A lone phenylalanine, lying just beyond two arginines on a helix, marked one edge of the site on phosphoenolpyruvate--glycerone phosphotransferase against which a nanobody was designed. All structures and outcomes described here came from computation, not experiment.

Target sequence: MELTKENAQSFLLYLCEEMPKQEKRFCELDSVVGDGDHGVTITRGFTAAKEAVSSCNGTPEDLFAEMGDAMMAAMGGAIGPIYGTLFRAFSQAVSGKSRLSTEGLGDMFQQGLEEIKMVANVKEGQKTLVDALSPASAALRESAEKGFSPAEAMRQAACAAEEGAQATANMIARKGRARFLGEKSLGHQDAGATSLAELVRLMAEFLENQEGISI

Starting nanobody: QVQLVESGGSLVQPGGSLRLSCAASGRFFSSYAMGWFRQAPGKEREFVAAIDHSGSSTNYADSAKGRFTLSRDNTKNTVYLQMNSLKPDDTAVYYCAAHVWGFDRDYFDDDGYWGQGTQVTVSS

In silico complex, binder last:
């Protein structure tokens, strides 16, 4: 993946344009185990990020940082700090690079995973977005070992994230508002894990289209 | 790692005021909801006040409403609890806490980050 200002901006704007289209789906998931507002909060965050990314004249590092900062400021609850941390970690991972290899994508996701686990004091199996992000990170590392292209690797990560999100239906929530439901949270996918899986799916879609276009 | 350090606890007369501070180390302060809890001798730790990561929303225990004001300065990595009209019942060790998962009283748990506390004593 080339890390020009234009390509990084197009990548982030694609995510910002597509994520709000899932608002209703995310709210429906969140209404079972939460407040029913996850989709609204996602839309608010990615709308603010779209404005920040569109107005940024900096490097790819600056674009990812502006996105993370805008999301953190616009999103309430835990998802603001968590998505903000994710994109700030991505900003650090792309710093000074002209491209991302498959190994570079793996390192970027691993850094995001590690920083989220630290800031939120969370681990796998607690019914959070980490349950989608952790499988995605592992899939990228495995894809790098297999010599997959960035687009092929991100598709594997998207599949792993979707499976991870689905698996949250079998978990009892240990974090956030949902933890007070106890066993009543069983049978329902975590909305945060589902929105993270959709984000990874959109990343894969962008890279697939770009690799097809760049031929 | 986040480390939280409280300061400003002292002895004060009933009706007096104190300002508690909680300084956070590390780069993640702006990610945290911040809370104050207190524990009197022989009592369970109880919620006092919390503020979300942006500083836009606050939540107060009934015992604190109208007397205590919580604020934060993300440029200084510090949260402040202004305590006015202090009563003997406010005597406790006051703890600062940081948590991502919300800012209501029930979200701060053993998995959050906690300071070591500062003693507030209200006595004539």
């Amino acid at each position: 993946m080339e890390l020009t200002k234009e390509n990084a901006q197009s990548f982030l704007l694609y995510l910002c344009e597509e994520m709000p289209k899932q608002e209703k789906r995310f709210c429906e998931l969140d209404s079972v185990v939460g407040d029913g507002d996850h989709g609204v909060t996602i839309t608010r965050g990615f709308t603010a990020a779209k404005e920040a990314v569109s107005s940024c004249n900096g490097t790819p590092e600056d674009l990812f940082a502006e996105m993370g900062d805008a999301m953190m400021a616009a999103m309430g609850g835990a998802i603001g700090p968590i998505y903000g941390t994710l994109f700030r970690a991505f900003s650090q991972a792309v710093s000074g690079k002209s491209r991302l290899s498959t190994e570079g994508l793996g390192d970027m996701f691993q850094q995001g995973l590690e920083e989220i686990k630290m800031v939120a004091n969370v681990k796998e199996g607690q019914k959070t977005l980490v349950d989608a992000l952790s499988p995605a990170s592992a899939a990228l590392r495995e894809s790098a070992e297999k010599g997959f292209s960035p687009a092929e690797a991100m598709r594997q990560a998207a599949c792993a994230a979707e499976e991870g999100a689905q698996a949250t239906a079998n978990m009892i929530a240990r974090k956030g508002r949902a933890r007070f439901l106890g066993e009543k949270s069983l049978g329902h996918q975590d909305a945060g894990a589902t929105s993270l899986a959709e984000l990874v799916r959109l990343m894969a879609e962008f890279l697939e289209n770009q690799e097809g276009i760049s031929i | 790692q986040v480390q939280l350090v409280e300061s400003g606890g002292s002895l004060v007369q009933p009706g007096g005021s104190l300002r508690l501070s909680c300084a956070a180390s590390g780069r993640f302060f702006s990610s945290y909801a911040m809370g104050w809890f207190r524990q009197a001798p022989g009592k369970e730790r109880e919620f006092v006040a919390a503020i979300d990561h942006s500083g836009s929303s606050t939540n107060y225990a009934d015992s604190a409403k109208g007397r205590f004001t919580l604020s934060r300065d993300n440029t200084k990595n510090t949260v402040y609890l202004q305590m006015n009209s202090l009563k003997p019942d406010d005597t406790a060790v006051y703890y600062c806490a940081a948590h991502v998962w919300g800012f209501d009283r029930d979200y701060f748990d053993d998995d959050g980050y906690w300071g070591q506390g500062t003693q507030v004593t209200v006595s004539s």

Numbering runs sequentially along each chain, not by an antibody scheme. Mutated positions are always the binder's, and the residues they touch are the target's. Each trial modified the running best, initially the starting nanobody, and only improvements were carried forward.

Trial 1 changed S to W at position 30, S to L at 31, Y to M at 32 and G to W at 112. In CDR1, both serines had grazed M72, while Y32 packed against V119 and hydrogen-bonded to its backbone; G112 in CDR3 had brushed N121. Predicted binding was greatly diminished. W30 and L31 lay against M72, but M32 and W112 found no steady partner, and binder R27 lost its salt bridge to E115. The added bulk may have displaced the loops.

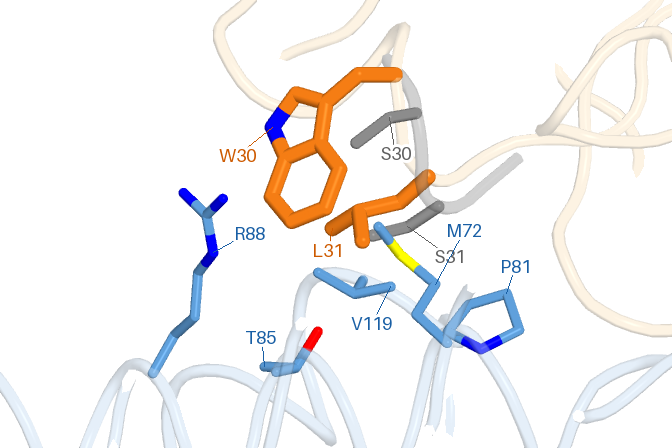
Mutations S31L and S30W near target M72, P81 and R88, with old side chains gray, new ones orange and target residues blue. Dashes in these pictures mark polar contacts in a single prediction; the text counts only contacts that most of the models share.

Trial 2 changed S to F at position 31, Y to F at 32, H to S at 53 and D to E at 109. H53, in CDR2, had rested on M72, G76 and P81, hydrogen-bonding to the backbones of M72 and M75. With these mutations, modelled affinity slipped. F31 reached M72 and P81, but S53 and E109 were disengaged. Serine was probably too short to replace histidine.

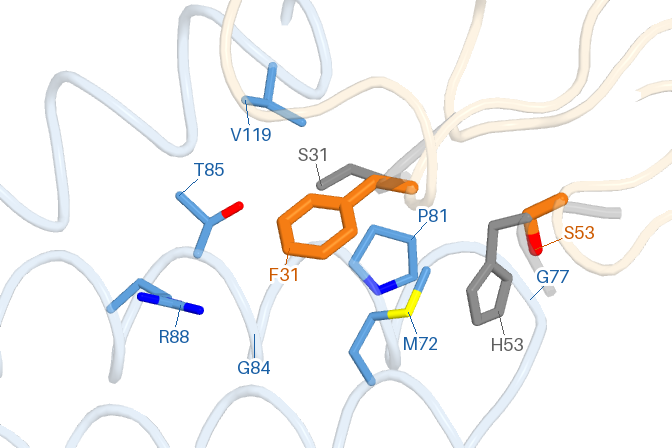
S31F and H53S beside target M72, G77 and P81.

Trial 3 changed S to W at position 31, W to Q at 101 and F to Y at 108. W101, in CDR3, had nestled among A78, I82, A120, V122, T128, K175 and G176. Computed engagement was sharply reduced. No reliable binding geometry emerged, plausibly because glutamine could not fill the tryptophan's largely nonpolar pocket.

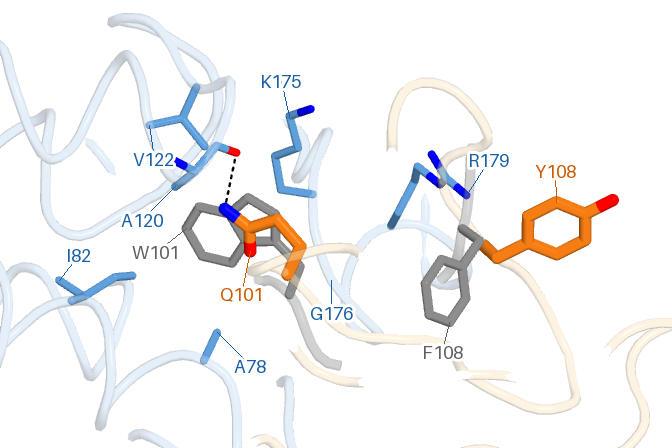
W101Q and F108Y with target I82, A120 and R179.

Trial 4 changed S to Y at position 31, Y to G at 32, Y to H at 107 and D to E at 111. In CDR3, Y107 had covered G176, R177 and F180, and D111 had paired with K175. Interaction was predicted to be disfavoured. E111 switched to R179, H107 left R177 and F180, and G32 released V119. Lost aromatic packing may have outweighed Y31's new contacts.

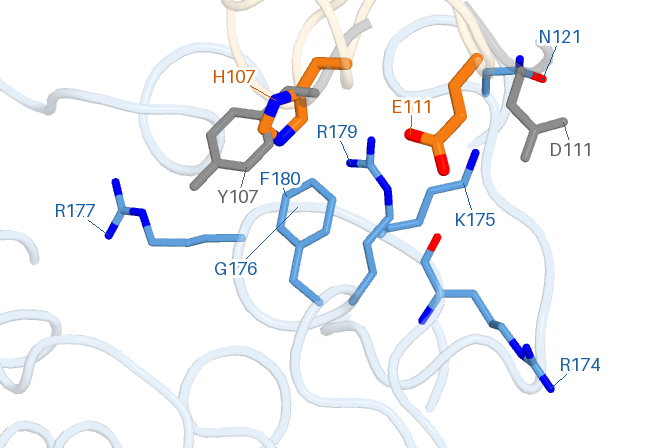
Y107H and D111E near target K175, R179 and F180.

Trial 5 changed H to L at position 53, W to F at 101, D to F at 106 and Y to M at 113. All four had made hydrogen bonds, including W101's to the A120 backbone. One would expect this variant to bind far more weakly. It could not be placed with confidence. Phenylalanine lacks tryptophan's size and ring NH, although any of the mutations could have contributed.

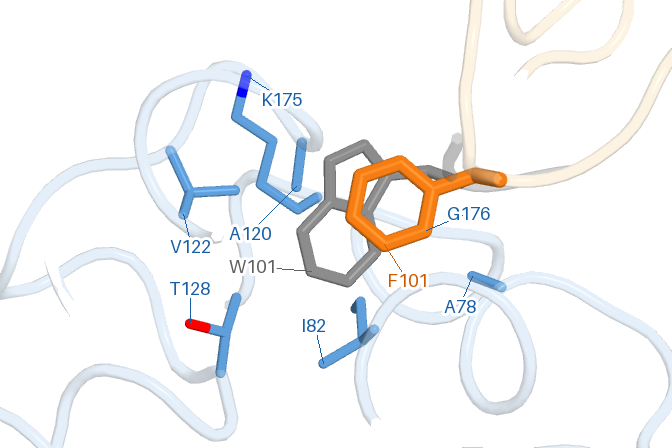
W101F among target A78, I82, A120 and V122.

Trial 6 changed S to V at position 30, D to N at 106 and Y to F at 107, the latter two having leaned on F180. The binder ended up with about the same predicted affinity. V30 met M72, while N106 and F107 reproduced their predecessors' contacts, suggesting that neither the charge nor the hydroxyl was essential.

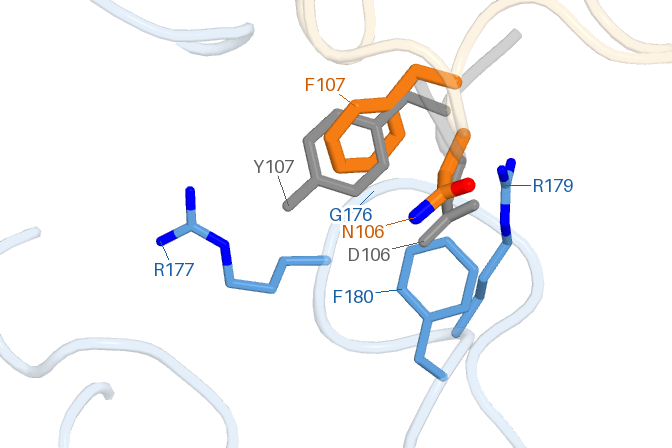
Y107F and D106N beside target R177, R179 and F180.

Trial 7 changed Y to L at position 32, H to R at 53, G to E at 102 and G to A at 112. G102, in CDR3, had lacked a stable partner. Predicted binding was preserved. R53 bonded to the backbones of M72, M75 and G77, and E102 paired with R177. However, L32 only skimmed V119 and binder W101 lost I82 and A120 packing, perhaps cancelling those gains.

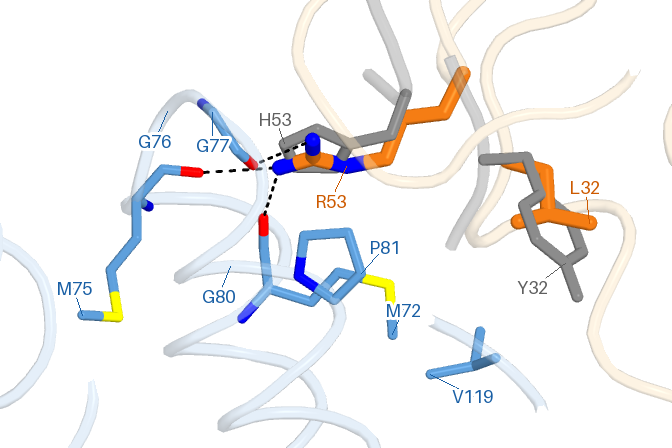
H53R and Y32L with target M72, G77 and V119.

Trial 8 changed D to L at position 111 and Y to T at 113. D111 had bonded to N121 and K175, and Y113 to the M118 backbone. Modelled affinity held roughly steady. L111 lay along K175 and R179, and T113 lost contact. New salt bridges from binder D104 and D110 to target R177 and R179 possibly compensated.

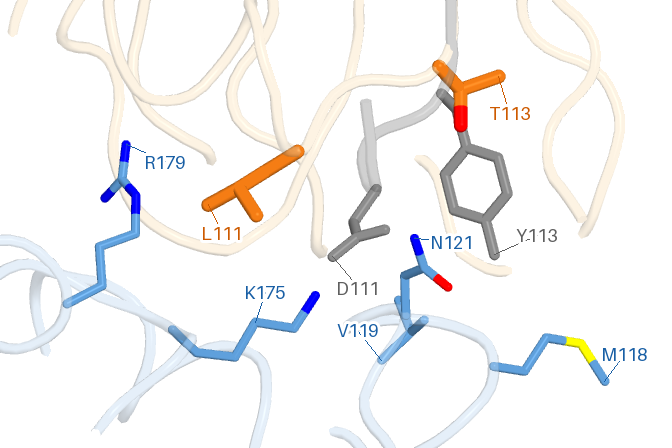
D111L and Y113T near target M118, N121 and K175.

Trial 9 changed S to Y at position 31, D to Y at 109 and D to N at 111. S31 had lightly touched the surface around P81, and D109 had grazed R179. Computed engagement fell steeply. Y31 spread over M72, P81, G84 and T85, while binder H53 lost M75, G76 and P81, suggesting competition for space. Removing two acids near a basic patch may also have hurt.

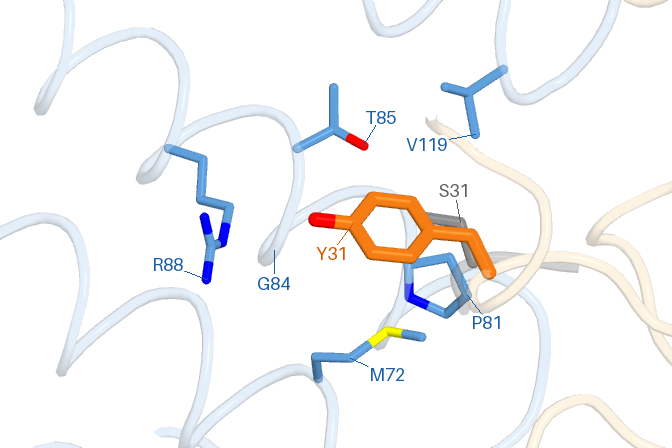
S31Y beside target M72, P81 and T85.

Trial 10 changed H to Y at position 53, which had spanned M72 to P81, and R to E at 105, a CDR3 position without lasting contact. The modelled interaction was disfavoured. Y53 kept M72 and P81 but lost M75 and G76, and binder V100 left A78. The larger ring perhaps fitted less well in this setting.

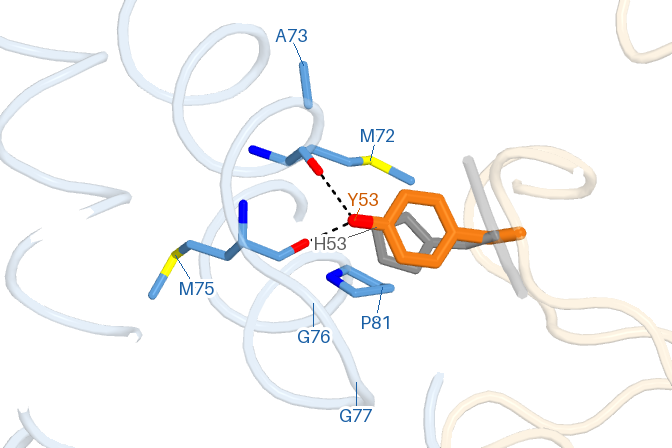
H53Y near target M72, M75, G76 and P81.

Trial 11 changed H to D at position 99 and D to E at 104, neither of which had consistently touched the target. This variant was expected to bind more tightly and became the running best. E104 reached G77, D99 stayed out of contact, and binder D109 replaced D111 as the partner of target K175. Longer reach or a more negative CDR3 may have helped, though the contacts gave no clear explanation.

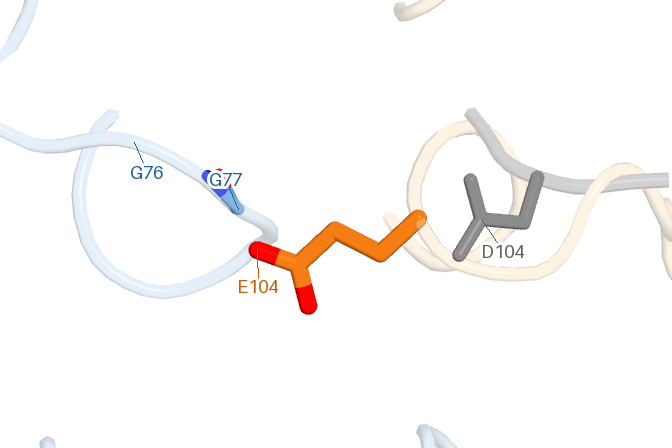
D104E beside target G76 and G77, with the old binder laid onto the new pose.

Trial 12 changed Y to G at position 32, Y to F at 107, D to E at 109 and G to N at 112. The tyrosines had rested on V119 and F180, and D109 had bridged K175 and R179. The binder ended up with weaker predicted binding. G32 and F107 were disengaged, E109 retained only R179, and binder F28 left M118. Thinner hydrophobic packing was a likely cause.

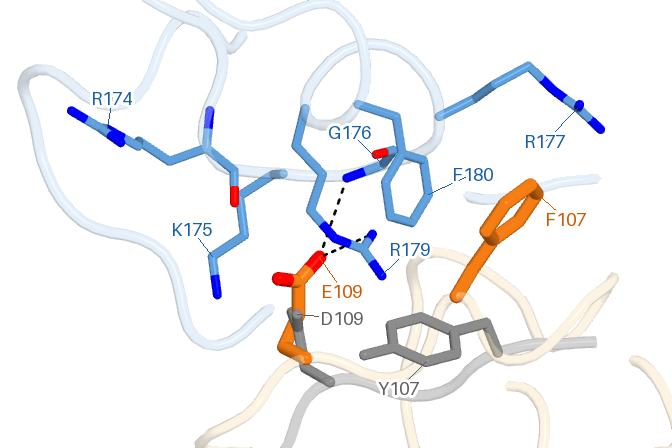
D109E and Y107F with target K175, R179 and F180.

Trial 13 changed Y to D at position 32, V to Y at 100 and D to N at 111. V100, in CDR3, had sat among A78, P81, V119 and A120. Predicted binding was much diminished. Y100 added hydrogen bonds to the target backbone, but binder W101 lost I82 and D109 lost K175. Crowding, and a carboxylate beside nonpolar V119, may have been responsible.

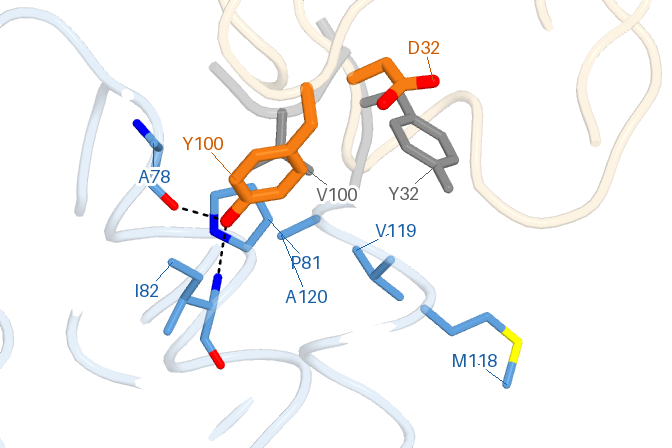
V100Y and Y32D near target A78, I82 and V119.

Trial 14 changed R to F at position 27, F to I at 28, V to M at 100 and E to H at 104. In CDR1, R27 had paired with E115, and F28 had covered M118 and V119. Modelled affinity dropped sharply. M100 kept valine's contacts, but the other three lost theirs and binder Y32 left V119, suggesting that CDR1 had come loose.

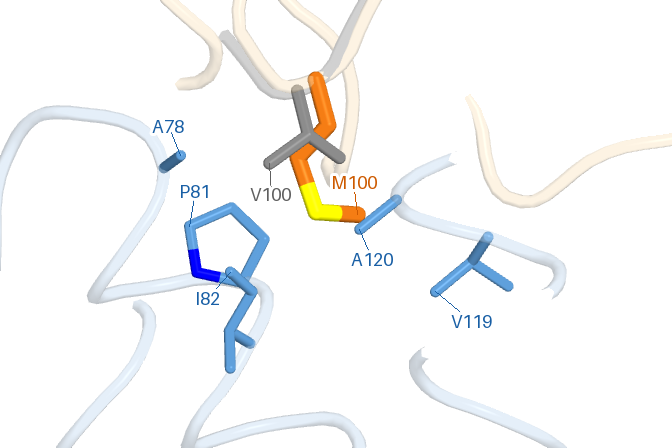
V100M among target A78, P81, V119 and A120.

Trial 15 changed F to R at position 28, S to A at 31 and Y to K at 32. Both rings had pressed against V119. Computed engagement was reduced. R28 kept V119 but not M118, A31 remained marginal, and K32 bonded only to the V119 backbone. Charged side chains probably suited this hydrophobic patch poorly.

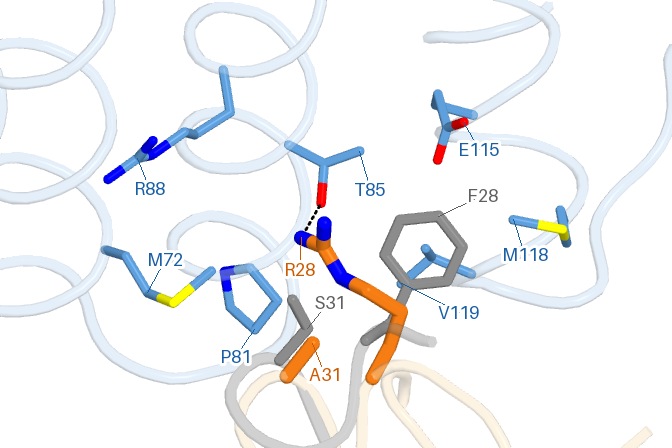
F28R and S31A with target M72, M118 and V119.

Trial 16 changed S to V at position 31, Y to I at 32 and V to L at 100, all neighbours of target V119. One would expect weaker binding than with the running best. V31 settled on M72 and V119 and L100 added I82, but I32 scarcely reached V119. Losing the ring or enlarging position 100 may have offset the extra packing.

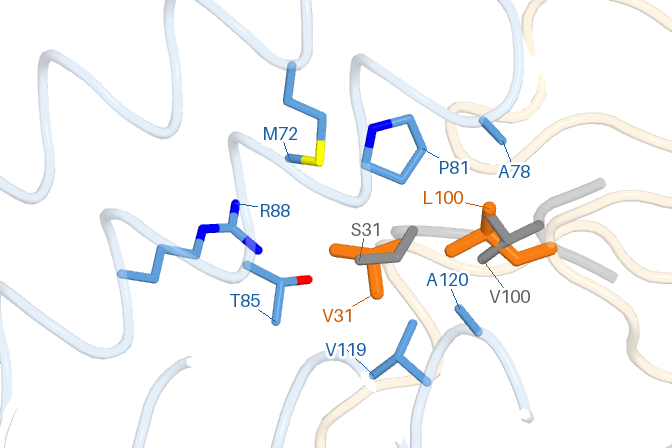
V100L and S31V near target M72, P81 and V119.

Trial 17 changed S to R at position 30, S to V at 31, H to Y at 53 and R to E at 105. The serines had only glancing contacts, H53 held M72, G76 and P81, and R105 now lay against F180 and the like-charged R177. Predicted binding improved, making this the running best. R30 paired with D69 despite nearby R88, V31 covered M72, P81 and V119, and Y53 bonded to the M72 and G76 backbones. E105 made no steady contact but presumably relieved repulsion. The last two mutations had fared worse in trial 10, so context apparently mattered.

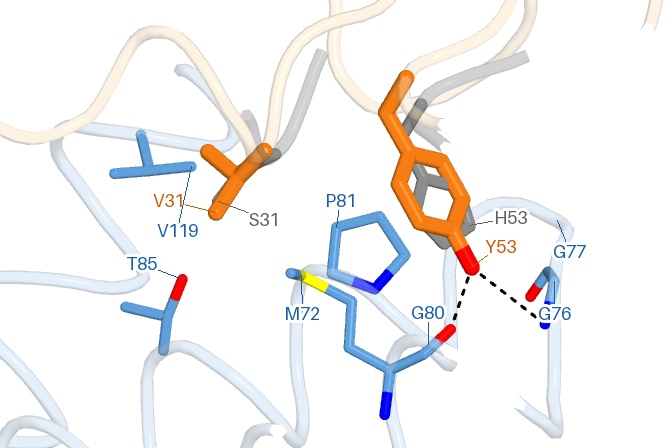
H53Y and S31V beside target M72, G76, P81 and V119.

Trial 18 changed Y to F at position 32, D to S at 52 and G to L at 102. Only Y32 had engaged the target, through packing and a hydrogen bond at V119. Predicted binding was enhanced, and the mutations were kept. F32 retained the packing, S52 remained apart, and L102 covered G176, R177 and F180 as binder Y107 moved to R179. Leucine's nonpolar surface was a plausible contributor, though it was never tested alone.

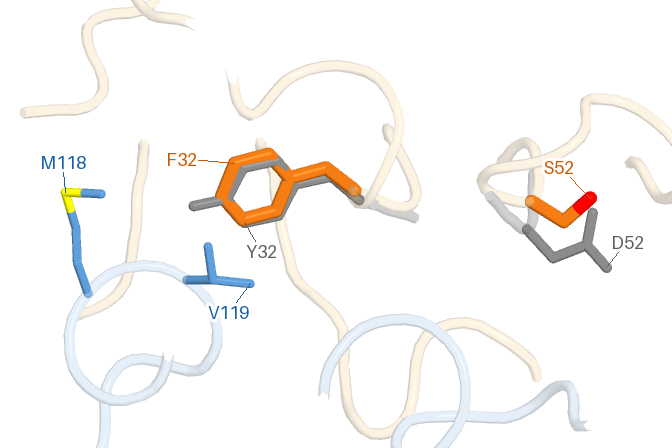
Y32F and D52S with target M118 and V119.

The best design overall combined the mutations of trials 11, 17 and 18 and was predicted to bind far better than the start, with a confidently modelled interface.

Final nanobody: QVQLVESGGSLVQPGGSLRLSCAASGRFFRVFAMGWFRQAPGKEREFVAAISYSGSSTNYADSAKGRFTLSRDNTKNTVYLQMNSLKPDDTAVYYCAADVWLFEEDYFDDDGYWGQGTQVTVSS

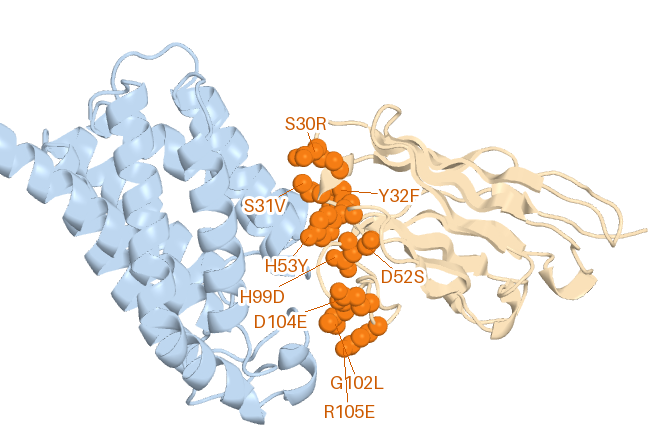
The final complex, with the target pale blue, the binder pale orange and side chains differing from the start as orange spheres.

Taken together, the predictions favoured a hydrophobic centre: tryptophan at binder position 101, in the pocket around target I82 and A120, with a compact valine at 100. They favoured aromatic rings at 28 and 32 over target M118 and V119, valine at 31 against M72 and P81, and leucine at 102 against F180. Position 53 suited a side chain large enough to pack on P81 and hydrogen-bond to the neighbouring target backbone.

Around that centre they favoured complementary charges, with binder R27 and R30 facing target E115 and D69, and binder E105 and D109 facing target K175, R177 and R179. They disfavoured designs that replaced W101 or F28, enlarged V100, put an aromatic ring at 31, or put glycine or a charge at 32. Because mutations always came in groups, each of these preferences remained an inference.